# Antibody substitutions against a YgiT-type zinc finger protein

A tyrosine sits at the end of a strand in this YgiT-type zinc finger protein from Chloroflexota, beside a short loop. The binder facing it is an antibody Fv. All structures and binding changes here are computational predictions, unconfirmed by measurement.

Target, possibly one domain of the protein: MNEHVCRTCGGPLEAQRVTRLQQYAGHWYLIENVPALVCRQCGEQYFTPDAHDLVVDLVSGGGEPVRTEMVAVYDAERSST

Starting design: VH: DVQLQESGPSLVKPSQTLSLTCSVTGDSKKKIHWSWIRKFPGNRLEYMGYVKHSGSTDYNPSLKSRISITRDTSKNQYYLDLNSVTTEDTATYYCANLARYYWGQGTLVTVSA VL: DIVLTQSPATLSVTPGNSVSLSCRASQSVDDELHWYQQKSHESPRLLIKYASYRASGIPSRFRGRGRGTRFRLSINSVETEDFGMYFCQQGTGGPFTFGGGTKLEIK

The two are predicted to dock like this:
């Protein structure tokens, strides 16, 4: 098991709460305070099944958003003015 | 403790609407979505869409013009309507929840003249 | 759509030997990759969720690994009840998609 070792770089993992950008069913969500293990060396983030289930429960209709934000969307293949 | 059961006709003629019912029993009072998935001959699985407890839907774009998924919360039932079917819609149809990994037993629907 | 490509399509094995099944995604799905087993006339059964976590009741001979676009399911010391179809599924959506499957059969 590698619960305390980063699978990308071998560095130590530290428990943190992070903001997660999540795509689910074609929509984007921002979930604050998600528990994660974060590599202190490379910054890679790892989520347990419980953390994944929490996120999915929130975005699939189990919770109400605390706020909504307008997000500008750009297409890199379109010409500028 | 959650059980899903599909029901409906096993044979549908081309150009008709395929209509199926998913009955959910057990403790499923959470506000979650319920999906329809089908498995074609040759073992290809296709996500068709879901309906949330609120009534909001998400549909696979490949089916968007033909699919309707609805619910009746008083009966704890979820419905699939697929319009204008062809023989290519012959498949085993499952109701499922892909977030909690519940699957019904599946029902084979054959589309044939 | 995120295309999941499973290989091999068929894998013949003598019980007691070990196998490894591949699933490749056309774009990163991070760790949102799940594995299912489906035996004849049964519904899909979850084996591994989020690339590496065994579902409840799944024997330890099943192991998943991977992240991003490359994933593997290993079965150590295959037992006769392990024969059947294996599918990967990406959990990001837009839409949700499944791999084409690997048939595990007796040699």
């Amino acid at each position: 098991m590698n619960e305390h070792v980063c699978r990308t770089c071998g560095g130590p993992l530290e428990a943190q709460r992070v903001t997660r950008l999540q795509q689910y069913a074609g929509h984007w969500y921002l979930i604050e305070n998600v528990p994660a293990l974060v590599c202190r060396q490379c910054g890679e983030q790892y989520f347990t099944p419980d953390a994944h289930d929490l996120v999915v429960d929130l975005v699939s209709g189990g919770g109400e958003p605390v706020r909504t934000e307008m997000v500008a969307v750009y297409d890199a293949e379109r010409s500028s003015t | 403790d959650v059980q899903l059961q599909e029901s409906g006709p096993s044979l549908v003629k081309p150009s008709q609407t395929l209509s199926l019912t998913c009955s959910v029993t057990g403790d499923s009072k959470k506000k979650i979505h319920w999906s329809w998935i089908r498995k074609f001959p040759g073992n290809r699985l296709e996500y068709m869409g879901y309906v949330k407890h609120s009534g909001s839907t998400d549909y696979n774009p490949s089916l968007k013009s033909r699919i309707s998924i609805t619910r009746d919360t008083s009966k704890n039932q979820y419905y699939l309507d697929l319009n204008s079917v062809t023989t290519e819609d012959t498949a085993t149809y499952y109701c499922a929840n892909l977030a909690r990994y519940y699957w019904g037993q599946g029902t084979l629907v054959t589309v044939s003249a | 759509d995120i295309v999941l490509t499973q290989s091999p399509a068929t894998l013949s094995v003598t019980p007691g030997n070990s196998v490894s099944l591949s699933c490749r995604a056309s774009q990163s799905v991070d760790d949102e990759l799940h594995w299912y087993q489906q035996k004849s006339h049964e519904s899909p059964r979850l084996l591994i969720k989020y690339a590496s976590y065994r579902a409840s009741g799944i024997p330890s001979r099943f192991r998943g690994r991977g992240r991003g676009t490359r994933f593997r399911l290993s079965i150590n010391s295959v037992e006769t009840e392990d024969f059947g179809m294996y599918f990967c599924q990406q959990g990001t959506g837009g839409p949700f998609t499944f791999g084409g499957g690997t048939k595990l059969e007796i040699k």

H: and L: mark the antibody's heavy and light chains, numbered sequentially rather than by an antibody scheme. Target residues have no prefix.

The tyrosine is Y24. Initially H:H33 and L:F96 rest against it, while light-chain residues reach the neighboring strand positions and the helix carrying P49, H52 and D53. Each design builds on the best design so far.

## Design 1: H:K31F and L:T92P

H:K31 in CDR-H1 grazes the S60–G62 loop. L:T92 in CDR-L3 packs against Q23 and hydrogen-bonds with A25, backbone to backbone.

The sequence containing both is predicted to bind about as tightly as the start, which stays. H:F31 finds no stable partner. L:P92 shifts onto Y24 and V56 but keeps the A25 bond, which apparently does not need threonine.

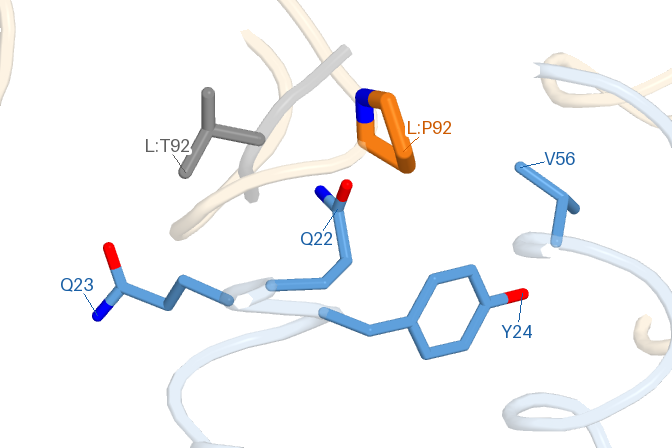
L:T92P near Q22, Q23, Y24 and V56, with the old side chain gray, the new one orange and target residues blue. Throughout, dashed lines are the polar contacts of just the one model drawn; the text counts only contacts that most of the models share.

## Design 2: H:H33F and L:Y53H

H:H33 in CDR-H1 packs against Y24 and hydrogen-bonds to it. L:Y53 in CDR-L2 lies on P49.

Against the start, this pair likely ties on predicted binding and is set aside. H:F33 loses the hydrogen bond but touches both Y24 and S60, perhaps an even trade. L:H53 still covers P49.

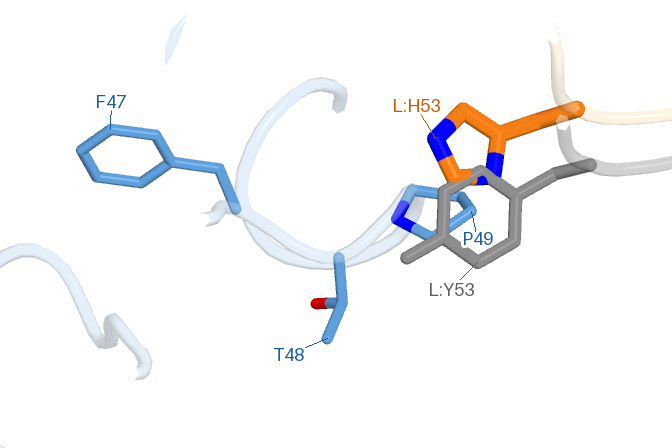
L:Y53H beside F47, T48 and P49.

## Design 3: H:H33L, H:K52H, L:E32S and L:G93K

H:H33 engages Y24, and L:E32 in CDR-L1 forms a salt bridge with R20 and a hydrogen bond with Q22. H:K52 in CDR-H2 skims Y29, V59 and S60, while L:G93 skims A25 and G26.

The predicted binding verdict is unfavorable, and the start stays. The complex cannot be placed reliably. Losing polar partners for Y24 and R20 is plausible as a cause, but no substitution is isolated.

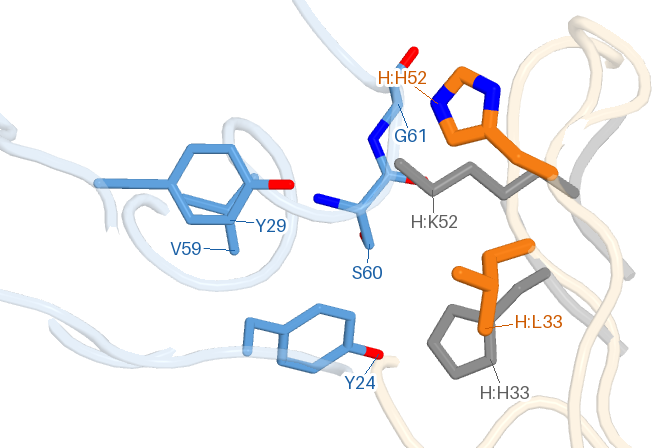
H:H33L and H:K52H near Y24, Y29, V59 and S60.

## Design 4: H:Y50M, H:D58P, H:R100L and L:Y50F

H:Y50 and H:D58 in CDR-H2 contact A25. H:R100 in CDR-H3 pairs with D57, and L:Y50 in CDR-L2 packs against H52.

Benchmarked against the start, this variant ranks lower for predicted binding and is dropped. Its binding geometry is uncertain. Leucine cannot form the D57 salt bridge and proline may distort CDR-H2, so either could contribute.

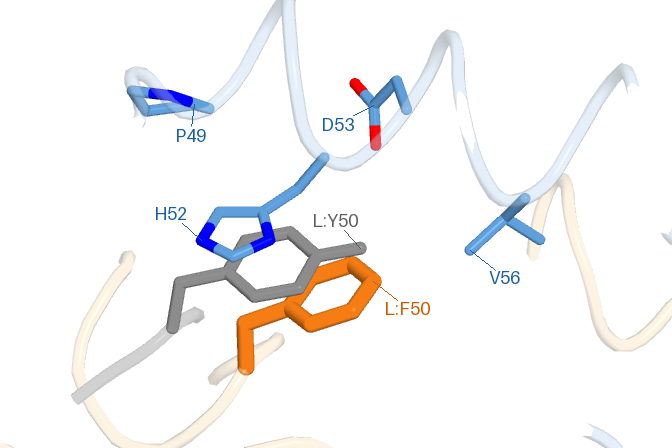
L:Y50F beside P49, H52, D53 and V56.

## Design 5: H:D58F and L:Y53W

H:D58 touches A25, and L:Y53 covers P49.

These changes seem to do little to predicted binding, so the start remains. H:F58 spreads across A25, G26 and H27, while L:W53 stays on P49. Larger rings bring no evident net benefit.

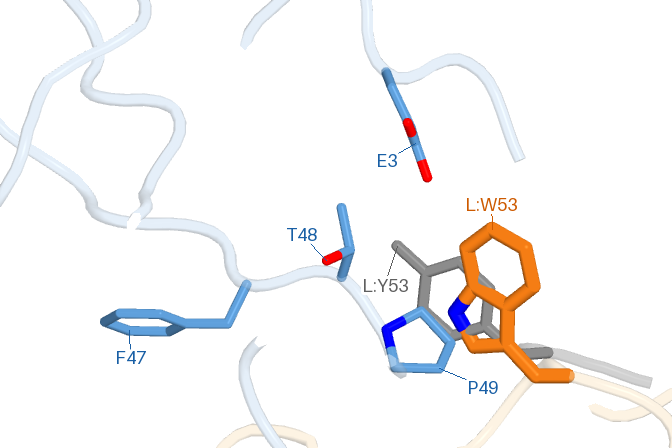
L:Y53W near E3, F47, T48 and P49.

## Design 6: H:H33D, L:D31S, L:E32D and L:G94L

H:H33 hydrogen-bonds to Y24, L:D31 to H52, and L:E32 to Q22 while also pairing with R20. L:G94 brushes A25 and G26.

This sequence is predicted to bind more loosely and is discarded. No trustworthy arrangement emerges, so contacts cannot explain the loss. Several polar side chains shorten just as CDR-L3 loses a flexible glycine.

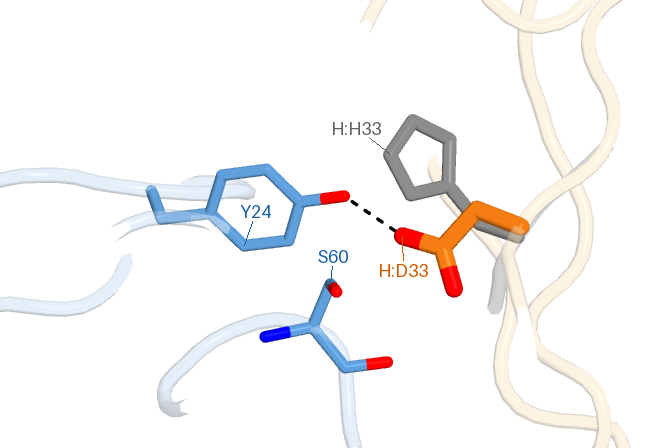
H:H33D beside Y24 and S60.

## Design 7: H:D58I and H:R100K

H:D58 lies against A25, and H:R100 forms a salt bridge with D57.

Against the start, the pair likely wins on predicted binding and becomes the best design so far. H:I58 packs against A25 and H27, and H:K100 preserves the salt bridge. Nearby, H:Y50 reaches Y24 and H:K52 hydrogen-bonds to Y29. A closer fit around this loop may explain the gain, though neither substitution is tested alone.

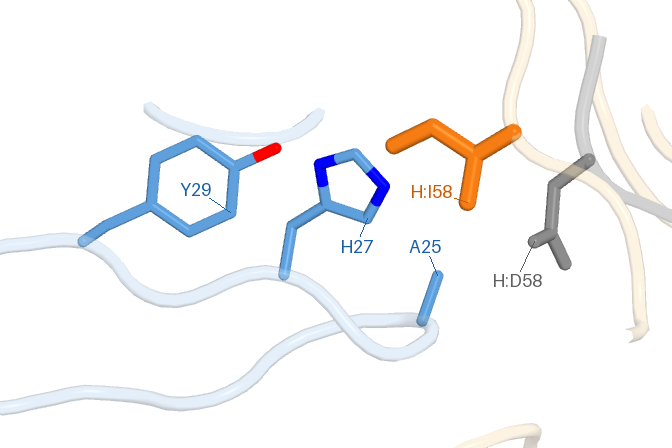
H:D58I near A25, H27 and Y29.

## Design 8: H:K52R, H:I58N, L:S52E and L:G91N

H:K52 bonds to Y29, and H:I58 contacts A25 and H27. L:S52 in CDR-L2 has no stable partner, while L:G91 in CDR-L3 only grazes Q22 through Y24.

Looking at these substitutions, the computed binding verdict is favorable, and all are carried forward. L:E52 gains a salt bridge with R7. L:N91 packs against Y24 and bonds through its backbone to A25, while the L:T92 backbone engages A25 and G26. H:R52 and H:N58 barely reach the target, so the light-chain gains seem to outweigh heavy-chain losses.

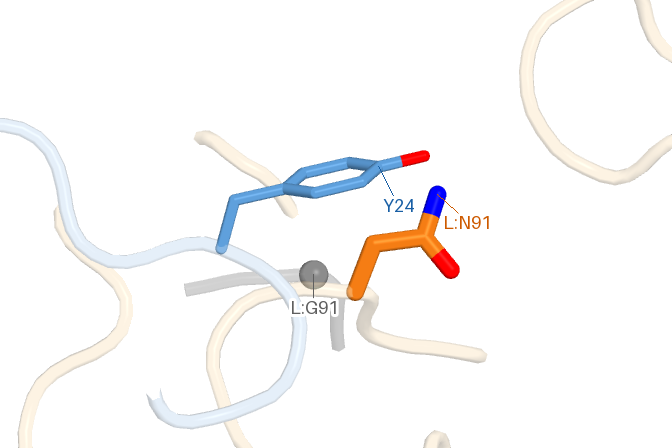
L:G91N beside Y24.

## Design 9: H:N58L and H:K100Y

H:N58 brushes A25, and H:K100 pairs with D57.

Benchmarked against design 8, this variant ranks lower for predicted binding and is not kept. H:L58 makes only glancing contact. H:Y100 hydrogen-bonds to D57 but lacks a positive charge, a likely cost even though salt bridges appear elsewhere.

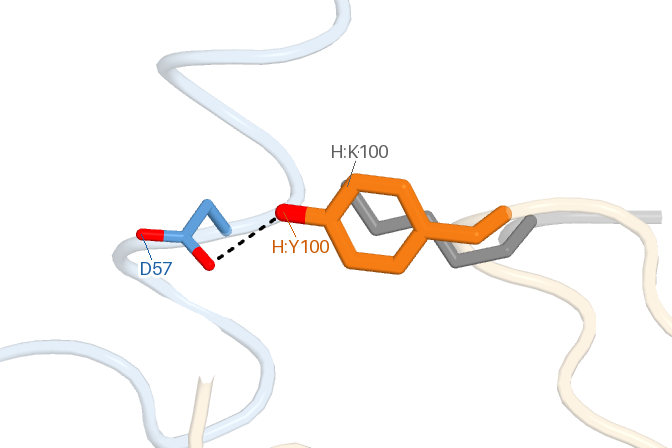
H:K100Y beside D57.

## Design 10: H:S28K, H:H33D, L:Y53F and L:T92V

H:S28 in CDR-H1 has no lasting contact, and H:H33 bonds to Y24. L:Y53 covers P49, while L:T92 packs against Q23 and makes backbone bonds with A25 and G26.

The changes seem to leave predicted binding about level, and design 8 stays. H:K28 remains unengaged, and H:D33 touches S60 instead of Y24. L:F53 and L:V92 reproduce the old contacts, suggesting that neither hydroxyl is essential here.

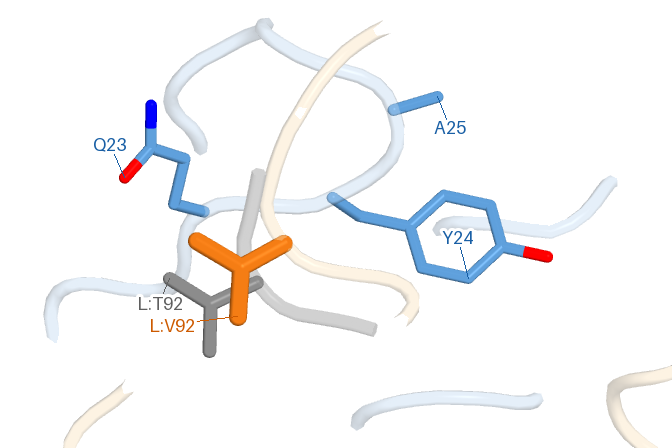
L:T92V beside Q23, Y24 and A25.

## Design 11: H:N58D, H:K100R, L:E52S and L:N91G

Each substitution restores a starting residue. H:N58 skims A25, H:K100 pairs with D57, L:E52 pairs with R7, and L:N91 engages Y24 and A25.

The resulting sequence is predicted to bind much more loosely, so design 8 stands. H:D58 packs against A25, and H:R100 reaches both D53 and D57. However, L:S52 releases R7, L:G91 barely meets Y24, and L:T92 loses its G26 bond. This supports the value of L:E52 and L:N91 without separating them.

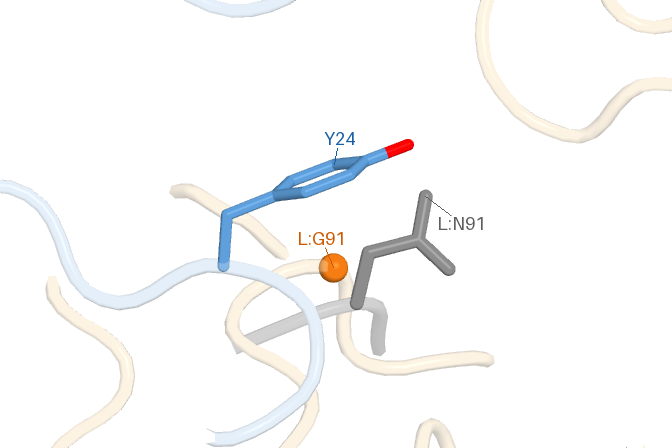
L:N91G beside Y24.

## Design 12: L:K49L, L:Y50N, L:E52R and L:Y53N

Framework residue L:K49 grazes P49 and D53. L:Y50 packs against P49 and H52 and bonds to D53, L:E52 pairs with R7, and L:Y53 covers P49.

Against design 8, this set likely loses heavily on predicted binding and is dropped. The model finds no dependable placement. Stripping the rings from the helix and putting a positive charge near R7 could both be costly.

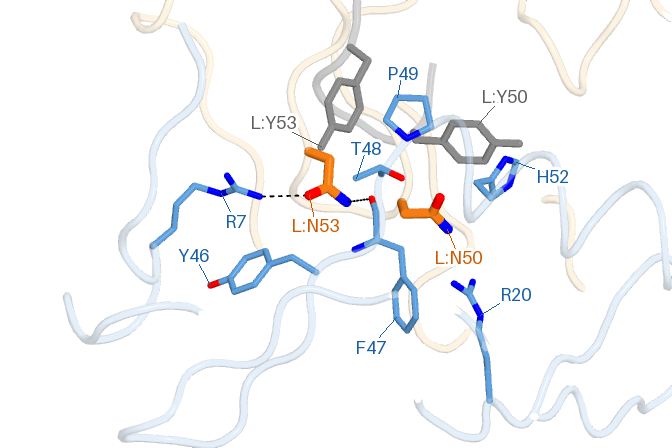
L:Y50N and L:Y53N near R7, F47, P49 and H52.

## Design 13: H:I32G, L:D31E, L:E32D and L:T92V

H:I32 in CDR-H1 brushes S60, and L:D31 bonds to H52. L:E32 engages R20, Q22 and H52, while L:T92 lies along Q23, A25 and G26.

The predicted binding verdict is favorable, making this the best design so far. H:G32 stays peripheral, L:E31 packs against H52, L:D32 retains R20 and Q22, and L:V92 keeps threonine's contacts. Elsewhere, L:K49 pairs with D53, L:Y50 reaches V56, and L:Y53 bonds to the F47 backbone, although L:R67 loses some contact around E44. Exchanging the acids' lengths may seat the light chain better on the helix, but the credit cannot be assigned.

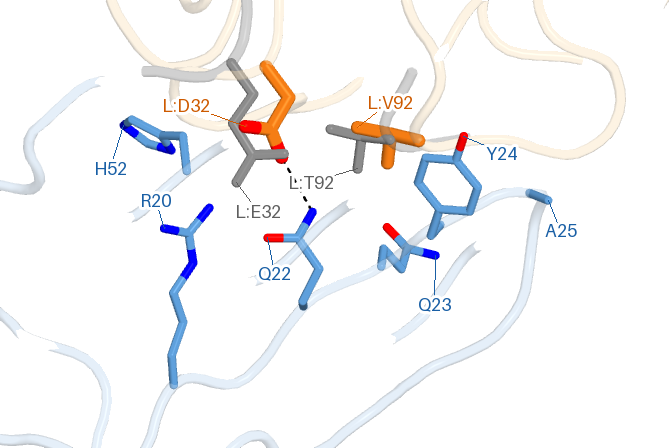
L:T92V and L:E32D near R20, Q22, Q23, Y24, A25 and H52.

## Design 14: H:G32V and L:Y50F

H:G32 skims S60 and G61. L:Y50 packs against H52, D53 and V56 and hydrogen-bonds to D53.

Benchmarked against design 13, the variant ranks about equally for predicted binding and is set aside. H:V32 hardly touches S60. L:F50 gives up D53 but keeps H52 and V56, suggesting that the ring matters more than its hydroxyl.

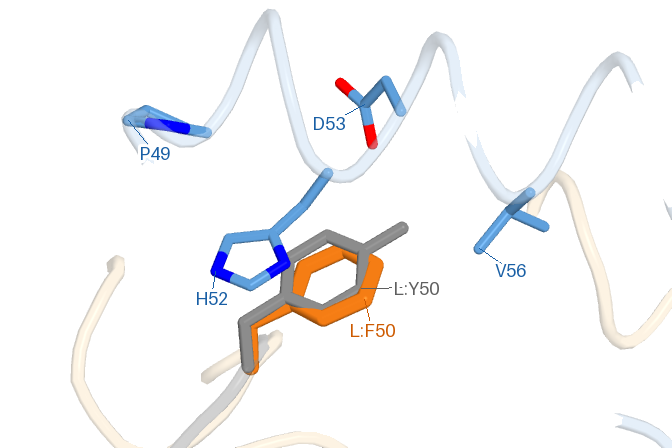
L:Y50F beside P49, H52, D53 and V56.

## Design 15: H:A99V and L:F96L

H:A99 in CDR-H3 lightly touches Y24, V56 and S60. L:F96 in CDR-L3 packs against Y24 and A25.

These changes seem to have little effect on predicted binding, and design 13 remains. L:L96 keeps only A25, while H:V99 packs against V56 and H:H33 against Y24. The gained and lost packing may balance.

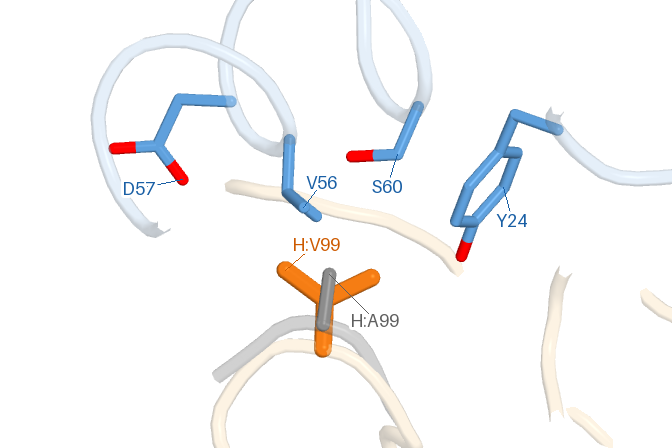
H:A99V near Y24, V56, D57 and S60.

## Design 16: H:H33E and L:V92T

H:H33 bonds to Y24 and packs against S60. L:V92 contacts Q23 and makes backbone bonds with A25 and G26.

The sequence containing both is predicted to bind more tightly and becomes the best design so far. H:E33 keeps histidine's contacts and adds packing on Y24, while L:T92 matches valine's. L:Y50 gains bonds to the H52 and D53 backbone, although L:D32 loses R20. Glutamate may offer a useful reach to Y24, which aspartate lacked in design 10, but it is not tested alone.

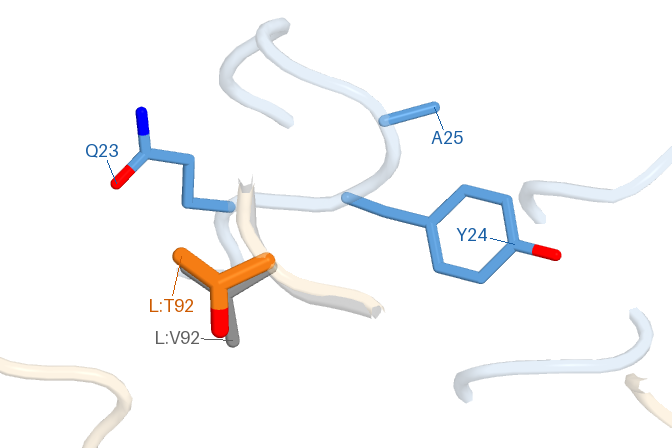
L:V92T beside Q23, Y24 and A25.

## Design 17: L:T92V and L:G94S

L:T92 packs against Q23 and bonds through its backbone to A25 and G26. L:G94 brushes the same loop.

Against design 16, the pair likely ties on predicted binding and is not kept. Both positions retain their contacts, and L:D32 regains R20. The tie hints that H:E33 matters more than L:T92 to the preceding gain.

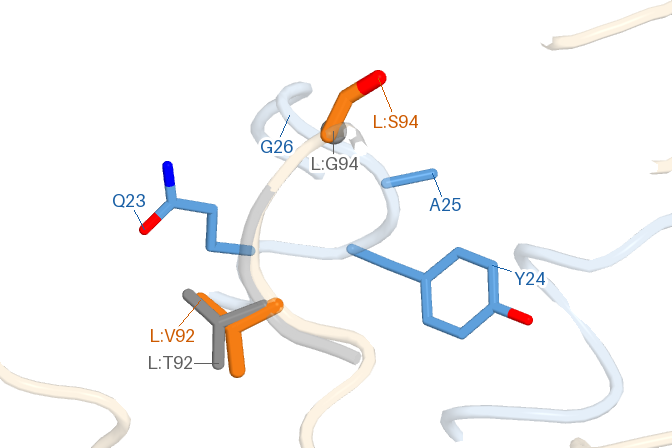
L:T92V and L:G94S near Q23, Y24, A25 and G26.

## What the target wants

Design 16 is the best overall, with a confidently modelled interface and much stronger predicted binding than the start. It carries H:I32G, H:H33E, H:K52R, H:D58N, H:R100K, L:D31E, L:E32D, L:S52E and L:G91N.

Final design: VH: DVQLQESGPSLVKPSQTLSLTCSVTGDSKKKGEWSWIRKFPGNRLEYMGYVRHSGSTNYNPSLKSRISITRDTSKNQYYLDLNSVTTEDTATYYCANLAKYYWGQGTLVTVSA VL: DIVLTQSPATLSVTPGNSVSLSCRASQSVDEDLHWYQQKSHESPRLLIKYAEYRASGIPSRFRGRGRGTRFRLSINSVETEDFGMYFCQQNTGGPFTFGGGTKLEIK

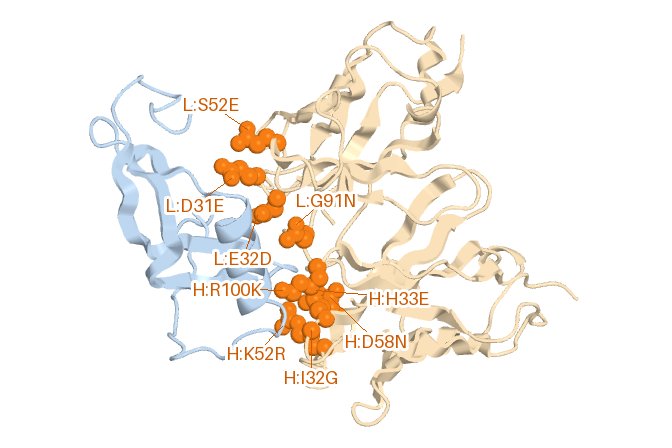
The final complex, with the target pale blue, the binder pale orange and side chains that differ from the start as orange spheres.

The predictions favor surrounding Y24. H:E33 supplies a hydrogen bond and packing, with L:N91 and L:F96 also resting against the ring. The CDR-L3 backbone bonds to A25 and G26, which may explain why either threonine or valine serves at L:92.

Along the helix, they favor aromatic side chains at L:50 and L:53 to cover P49, H52 and V56, with hydroxyls apparently optional. Around these sit complementary charges: lysines at H:100 and L:49 for D57 and D53, glutamate at L:52 for R7, and L:R67 for E44. The acids L:E31 and L:D32 hydrogen-bond to H52 and Q22.

The predictions argue against removing the positive charge at H:100, undoing L:E52 and L:N91 together, or replacing the CDR-L2 rings while reversing the charge facing R7. These warnings all come from combined substitutions. Extra bulk at H:31, H:32 or L:53 shows no predicted benefit in the combinations tried.